Designing a minibinder against a heavy-metal-associated domain

The target is a heavy-metal-associated domain-containing protein from Marinilactibacillus, and the sequence used may be just one domain of it. The site is an exposed strand edge beside a helix, and it is largely polar. A binder has to pair with that backbone and accommodate the charges and amides around it, with little hydrophobic surface to hold on to.

Target sequence: MKQQLTIKGMKCEGCVNNVQQNLASISTVEKVSVDLDNQTADVDSLTGITEEEAQEALAATAYQVTAIQ

Starting binder, 79 residues: GGPEIKEVDLTLENAEEILKKMKPGEIYEVRVEDKKVAEKIEEIVRKVREEAGLKLVVMYLKASKKEKEIVMLIHAKPQ

This is the structural model for those sequences.
């Protein structure tokens, strides 16, 4: 299942690695592609993820999930 | 510290063998010439997930539109 997250606060390349690894920690996630210019992450998962799951994965960070499509 | 990223030369011929031997927590950095090769490696990753039971995640960085090569990170998630 393919979803796109919009992530507020992701402004530098160091942020991207952090976002990628935290989203990848979600058990159903198989692929993460981060676009820094658009502040988005494309996530492929087995069953889909919720905004709550995404926010929890980023809970130790300053980044906020503002949309999931 | 955190997980160490290791640069690995993957080919379509060796990828399955190399990926099957990944240890939980490892991240391999793989540079590929184009999207078609990246997609074929993704198919091999899917095969390894099924056959070896490894929790592999593929990660791409689009931090710069000027890069000529595609950089894939392949992470074997902790069990």
């Amino acid at each position: 299942m393919k979803q796109q997250l919009t992530i507020k606060g992701m402004k530098c390349e160091g942020c991207v690695n952090n976002v990628q690894q935290n989203l990848a920690s979600i058990s159903t996630v198989e692929k993460v592609s981060v676009d820094l210019d658009n502040q988005t992450a494309d996530v492929d998962s087995l069953t889909g993820i919720t905004e709550e799951e995404a926010q929890e994965a980023l809970a130790a960070t300053a980044y906020q999930v503002t949309a999931i499509q | 510290g955190g997980p160490e990223i290791k640069e690995v030369d993957l080919t379509l011929e060796n990828a399955e063998e190399i990926l099957k031997k990944m240890k939980p927590g490892e991240i391999y950095e793989v540079r590929v010439e184009d999207k078609k090769v990246a997609e074929k490696i993704e198919e091999i990753v899917r095969k390894v997930r099924e056959e070896a039971g490894l929790k592999l995640v593929v990660m791409y960085l689009k931090a710069s539109k000027k890069e000529k090569e595609i950089v894939m990170l392949i992470h074997a998630k902790p069990q």

All structures and outcomes here are computed rather than measured, with each effect inferred by comparing modelled interfaces. Each candidate is an edit to the baseline, meaning the best design so far. At the start, the binder's second strand pairs with the target's backbone at Glu30, Val32 and Val34.

The first candidate, A63V, changes a binder loop alanine that rests against the target's Glu13 and Leu36. Computationally, it binds less well than the baseline and is dropped. The valine only grazes Glu13, and the binder loses its backbone hydrogen bonds to target Val34 and its packing on target Val16. A branched side chain here may pry open the end of the strand pairing.

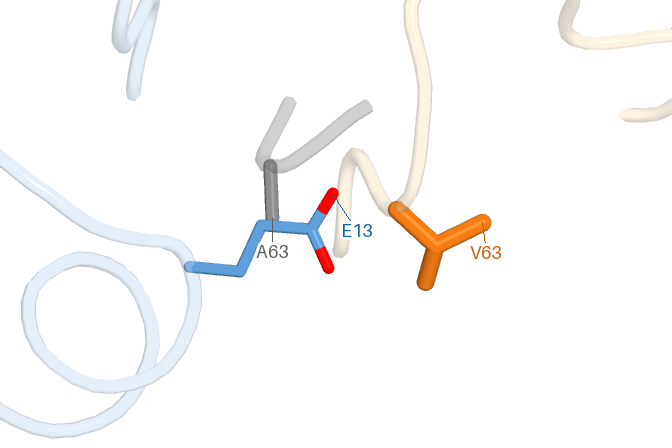
A63V near target Glu13, with the old binder laid onto the new pose; in close-ups the old side chain is gray, the new one orange and target residues blue. Here and below, any dashes link polar atoms that lie close in one sampled model; the text counts only contacts that most of the models share.

K77N edits a binder loop lysine that hydrogen-bonds to the backbone of the target's Ala24, Ile26 and Val29. The edit is predicted to make a better binder, and it enters the baseline. Asparagine keeps the Ala24 bond and packs on target Ser25, while binder Ile27 gains contact with target Gln21. The shorter, neutral side chain may let the binder settle closer to the helix.

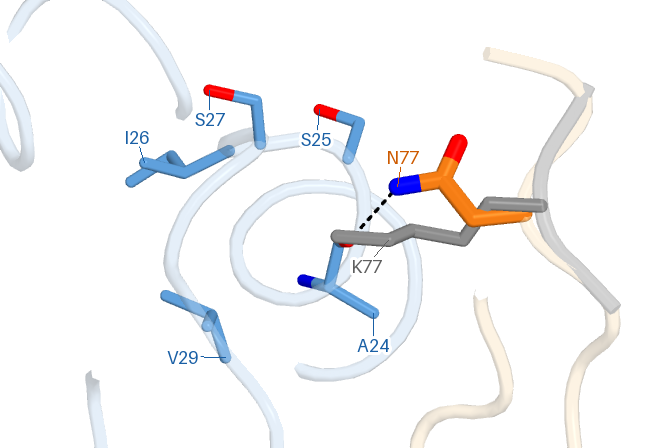
K77N with target Ala24, Ser25, Ile26, Ser27 and Val29.

H75L replaces a histidine on the binder's third strand that only brushes target Ala24. The predicted result is an improvement, and the edit is kept. Leucine packs against Ala24, probably giving that methyl group a better nonpolar partner than the imidazole ring does.

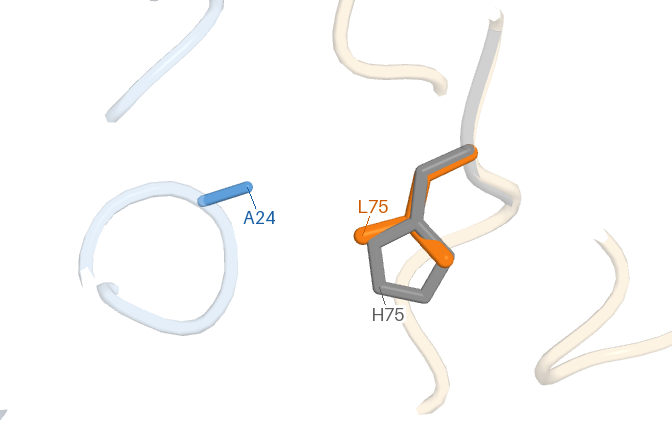
H75L beside target Ala24.

L73K, on the same strand, changes a leucine in marginal contact with target Gln20. The modelled interface binds better, so the baseline now carries K77N, H75L and L73K. Lysine hydrogen-bonds to the target's Asn17 and Gln20. This part of the helix presents amides, which likely favor a long hydrogen-bond donor over a hydrocarbon.

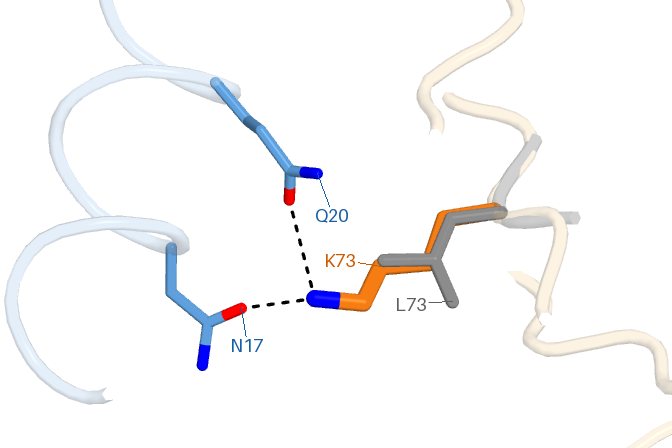
L73K with target Asn17 and Gln20.

V57A trims a valine on the binder's pairing strand that sits against the target's Ala24, Val29 and Glu30. The expected effect is weaker binding, and the baseline stays. Alanine no longer reaches Val29, and binder Arg49 loses its hydrogen bond to the Glu30 backbone. The valine appears to fill a space that a lone methyl cannot.

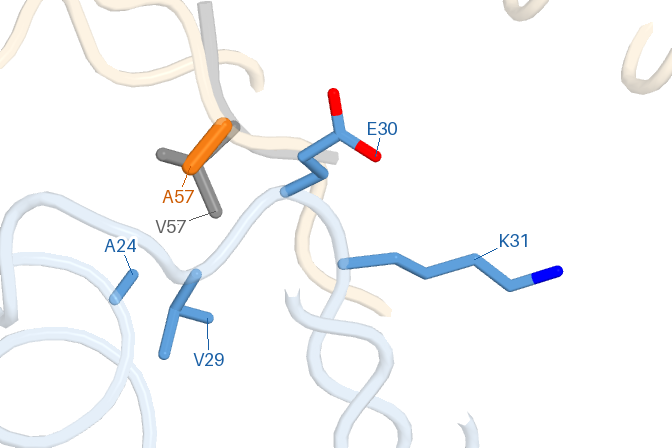
V57A among target Ala24, Val29, Glu30 and Lys31.

L61A shortens a leucine on that strand that packs on the target's Glu13, Val16 and Val34. This candidate matches the baseline in prediction and is not adopted. Alanine makes only glancing contacts, and binder Lys73 loses its bond to target Gln20. Binder Lys62 gains a backbone hydrogen bond with target Leu36, which may offset those losses.

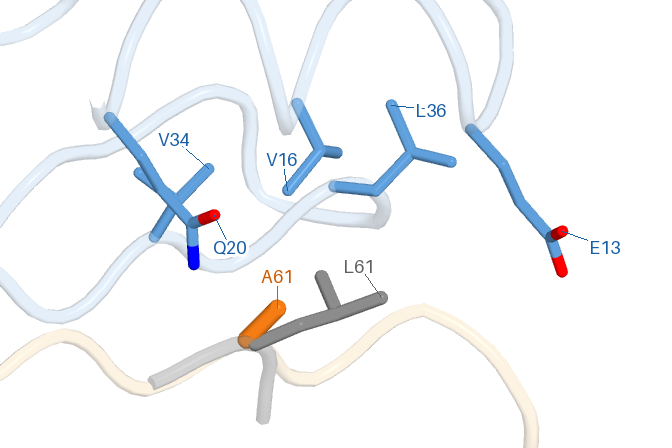
L61A with target Glu13, Val16, Gln20, Val34 and Leu36.

Y60R changes a binder tyrosine whose side chain lies on the target's Lys31 and Ser33, and whose backbone bonds to Gln20, Val32 and Val34. In the model it compares unfavorably with the baseline and is set aside. The backbone bonds survive, but the ring's packing is gone, and binder Glu42 no longer packs on target Lys31. Arginine also puts a positive charge near that lysine, which probably adds to the cost.

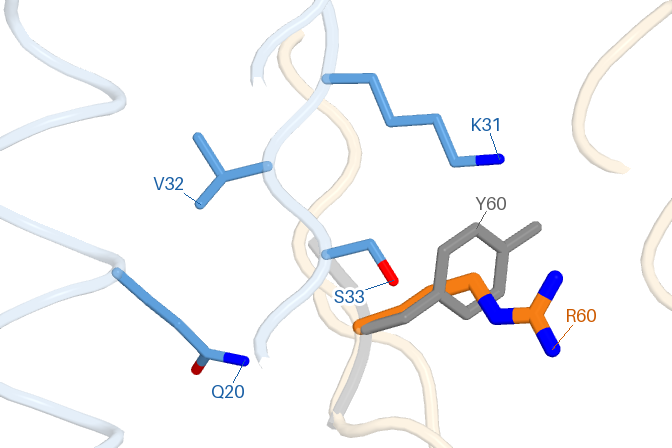
Y60R with target Gln20, Lys31, Val32 and Ser33.

A63Q returns to the binder's loop alanine, which has no stable target contact in the current baseline. It yields an equivalent binder by prediction and is not kept. Glutamine makes no lasting contact either. The earlier setback with valine may therefore reflect branching near the backbone more than size, although the baseline has changed in between.

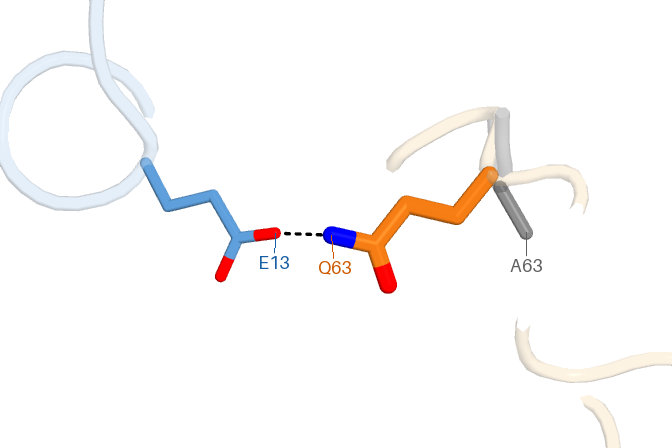
A63Q near target Glu13.

V58A edits a binder valine whose backbone pairs with the target's Glu30 and Val32. The computed outcome is a setback, so valine stays. Alanine keeps the same hydrogen bonds, and the contacts do not explain the loss. Valine's stronger preference for strand geometry is one possible reason.

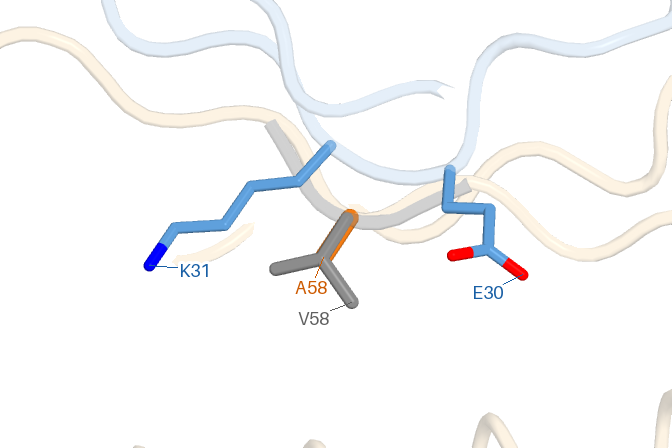
V58A with target Glu30 and Lys31.

E42T replaces a glutamate on the binder's second helix that packs on target Lys31 and forms a salt bridge with it. The modelled interface binds far worse, and the edit is rejected. Threonine has no lasting contact with the target, apparently lacking both the reach and the charge to engage the lysine.

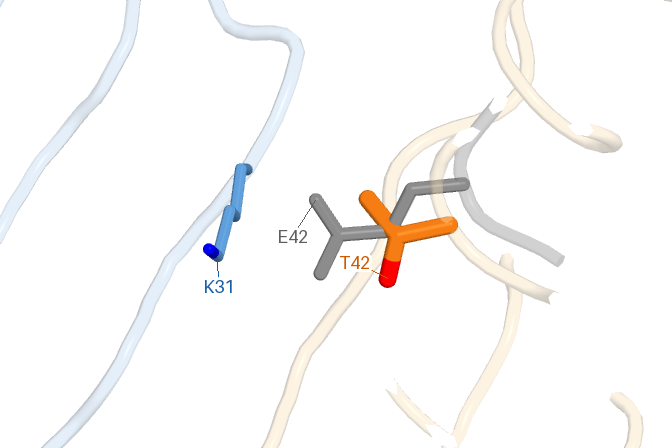
E42T near target Lys31.

V57M puts a longer side chain in place of the binder valine that touches the target's Ala24, Val29 and Glu30. It sharply reduces predicted binding and is discarded. Methionine contacts target Val32 instead of Val29. On the binder, Arg49 loses its bond to the Glu30 backbone, Lys73 its bond to Gln20, and Leu75 its packing on Ala24. Taken with the alanine result, this suggests a snug space, where extra length displaces neighboring contacts.

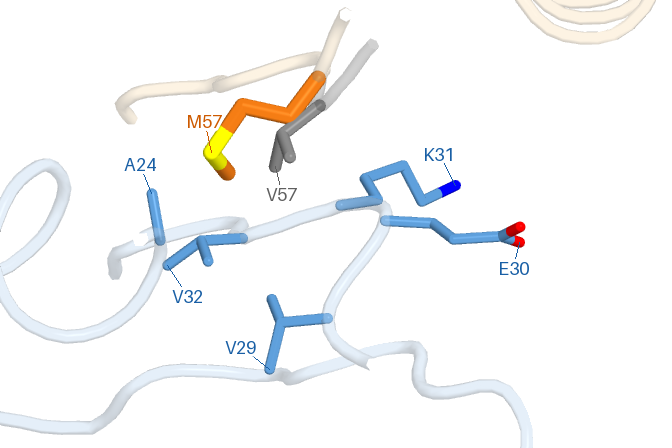
V57M among target Ala24, Val29, Glu30, Lys31 and Val32.

Y60S removes the binder's aromatic ring from the target's Lys31 and Ser33. The candidate underperforms the baseline in prediction, and tyrosine stays. Serine keeps the backbone bonds and adds a hydrogen bond to Ser33, but does not pack on either residue. Since an uncharged replacement also loses ground, the ring's packing probably matters in its own right.

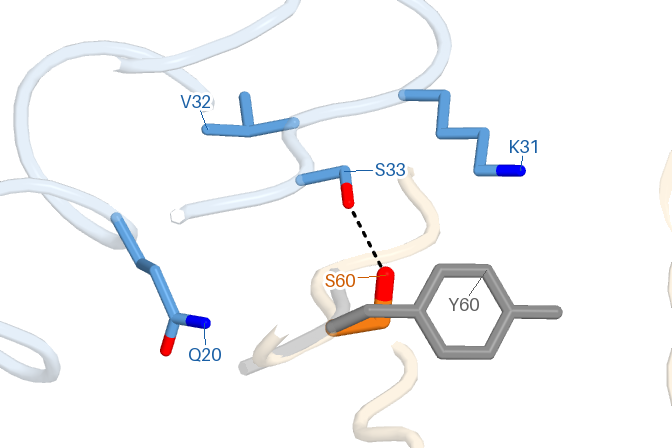
Y60S with target Gln20, Lys31, Val32 and Ser33.

R46A changes an arginine on the binder's second helix that has no regular contact with the target. Computationally, it binds comparably to the baseline, which is retained. Alanine also stays clear of the target, so the position seems to contribute little.

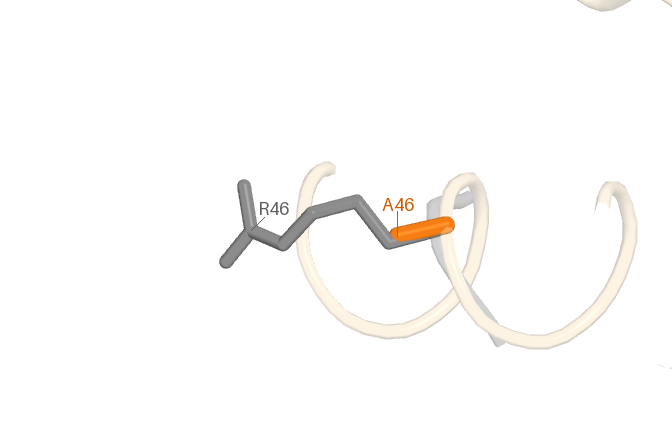
R46A, with no target residue close enough to draw.

K40R swaps a lysine on the same helix, likewise out of steady contact. The result is predicted to be an equivalent binder and is not carried forward. Arginine preserves the charge and finds no target partner, which likely accounts for the unchanged standing.

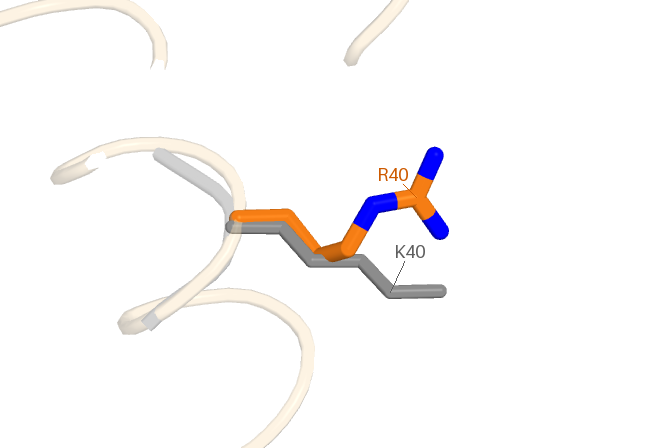
K40R, with no target residue near enough to be shown.

K62N edits a binder loop lysine that pairs with the backbone of target Val34, packs on Val34 and Asp35, and forms a salt bridge with target Asp42. The change is predicted to be neutral, and the baseline stands. Asparagine keeps the backbone pairing and gives up the packing and salt bridge, but hydrogen-bonds to the backbone of target Leu36. The exchange seems roughly even.

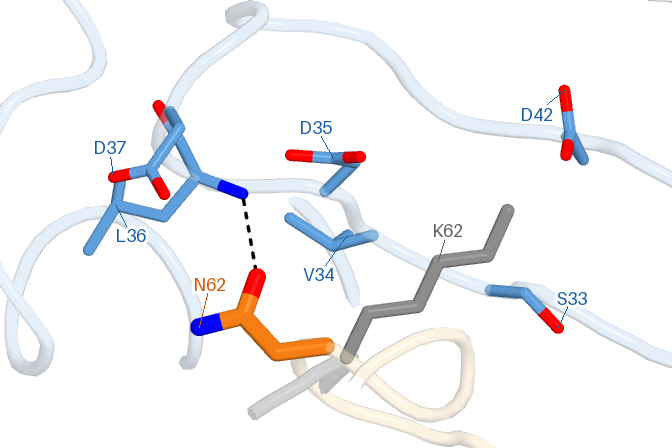
K62N with target Ser33, Val34, Asp35, Leu36, Asp37 and Asp42.

E42Y puts an aromatic ring in place of the binder glutamate that pairs with target Lys31. The interface is expected to bind worse, and glutamate stays. Tyrosine still packs on the lysine but cannot form the salt bridge. Its loss is smaller than threonine's, suggesting that packing and charge both contribute.

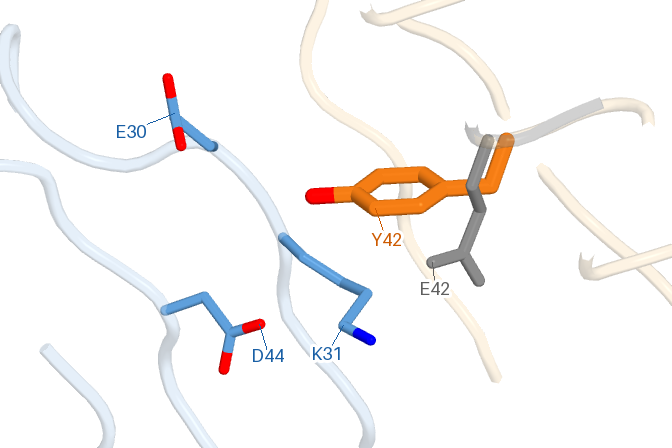
E42Y with target Glu30, Lys31 and Asp44.

The best design overall carries K77N, H75L and L73K. It is predicted to bind far better than the starting design, and its interface is modelled with confidence.

Final binder: GGPEIKEVDLTLENAEEILKKMKPGEIYEVRVEDKKVAEKIEEIVRKVREEAGLKLVVMYLKASKKEKEIVMKILANPQ

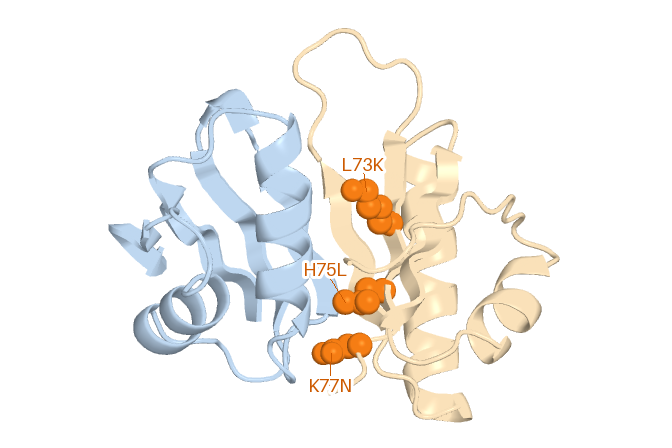
The whole final complex, with the target pale blue, the binder pale orange and the side chains that differ from the start as orange spheres.

The predictions favor a binder that pairs a strand with the target's Glu30, Val32 and Val34, with valine at binder positions 57 and 58. They favor surrounding target Lys31 with a carboxylate at binder position 42 and an aromatic ring at 60, while binder Arg49, never edited, pairs with target Glu30. Along the target helix, the preferred side chains follow the local chemistry: lysine at binder position 73 for the amides of Asn17 and Gln20, leucine at 75 for Ala24, and asparagine at 77 for the helix end.

Binder positions 40, 46, 61 and 62 tolerate the replacements tried, and 63 accepts glutamine. The models argue against shrinking or lengthening the side chain at 57, alanine at 58, valine at 63, losing the ring at 60 or putting a positive charge there, and removing the acid at 42.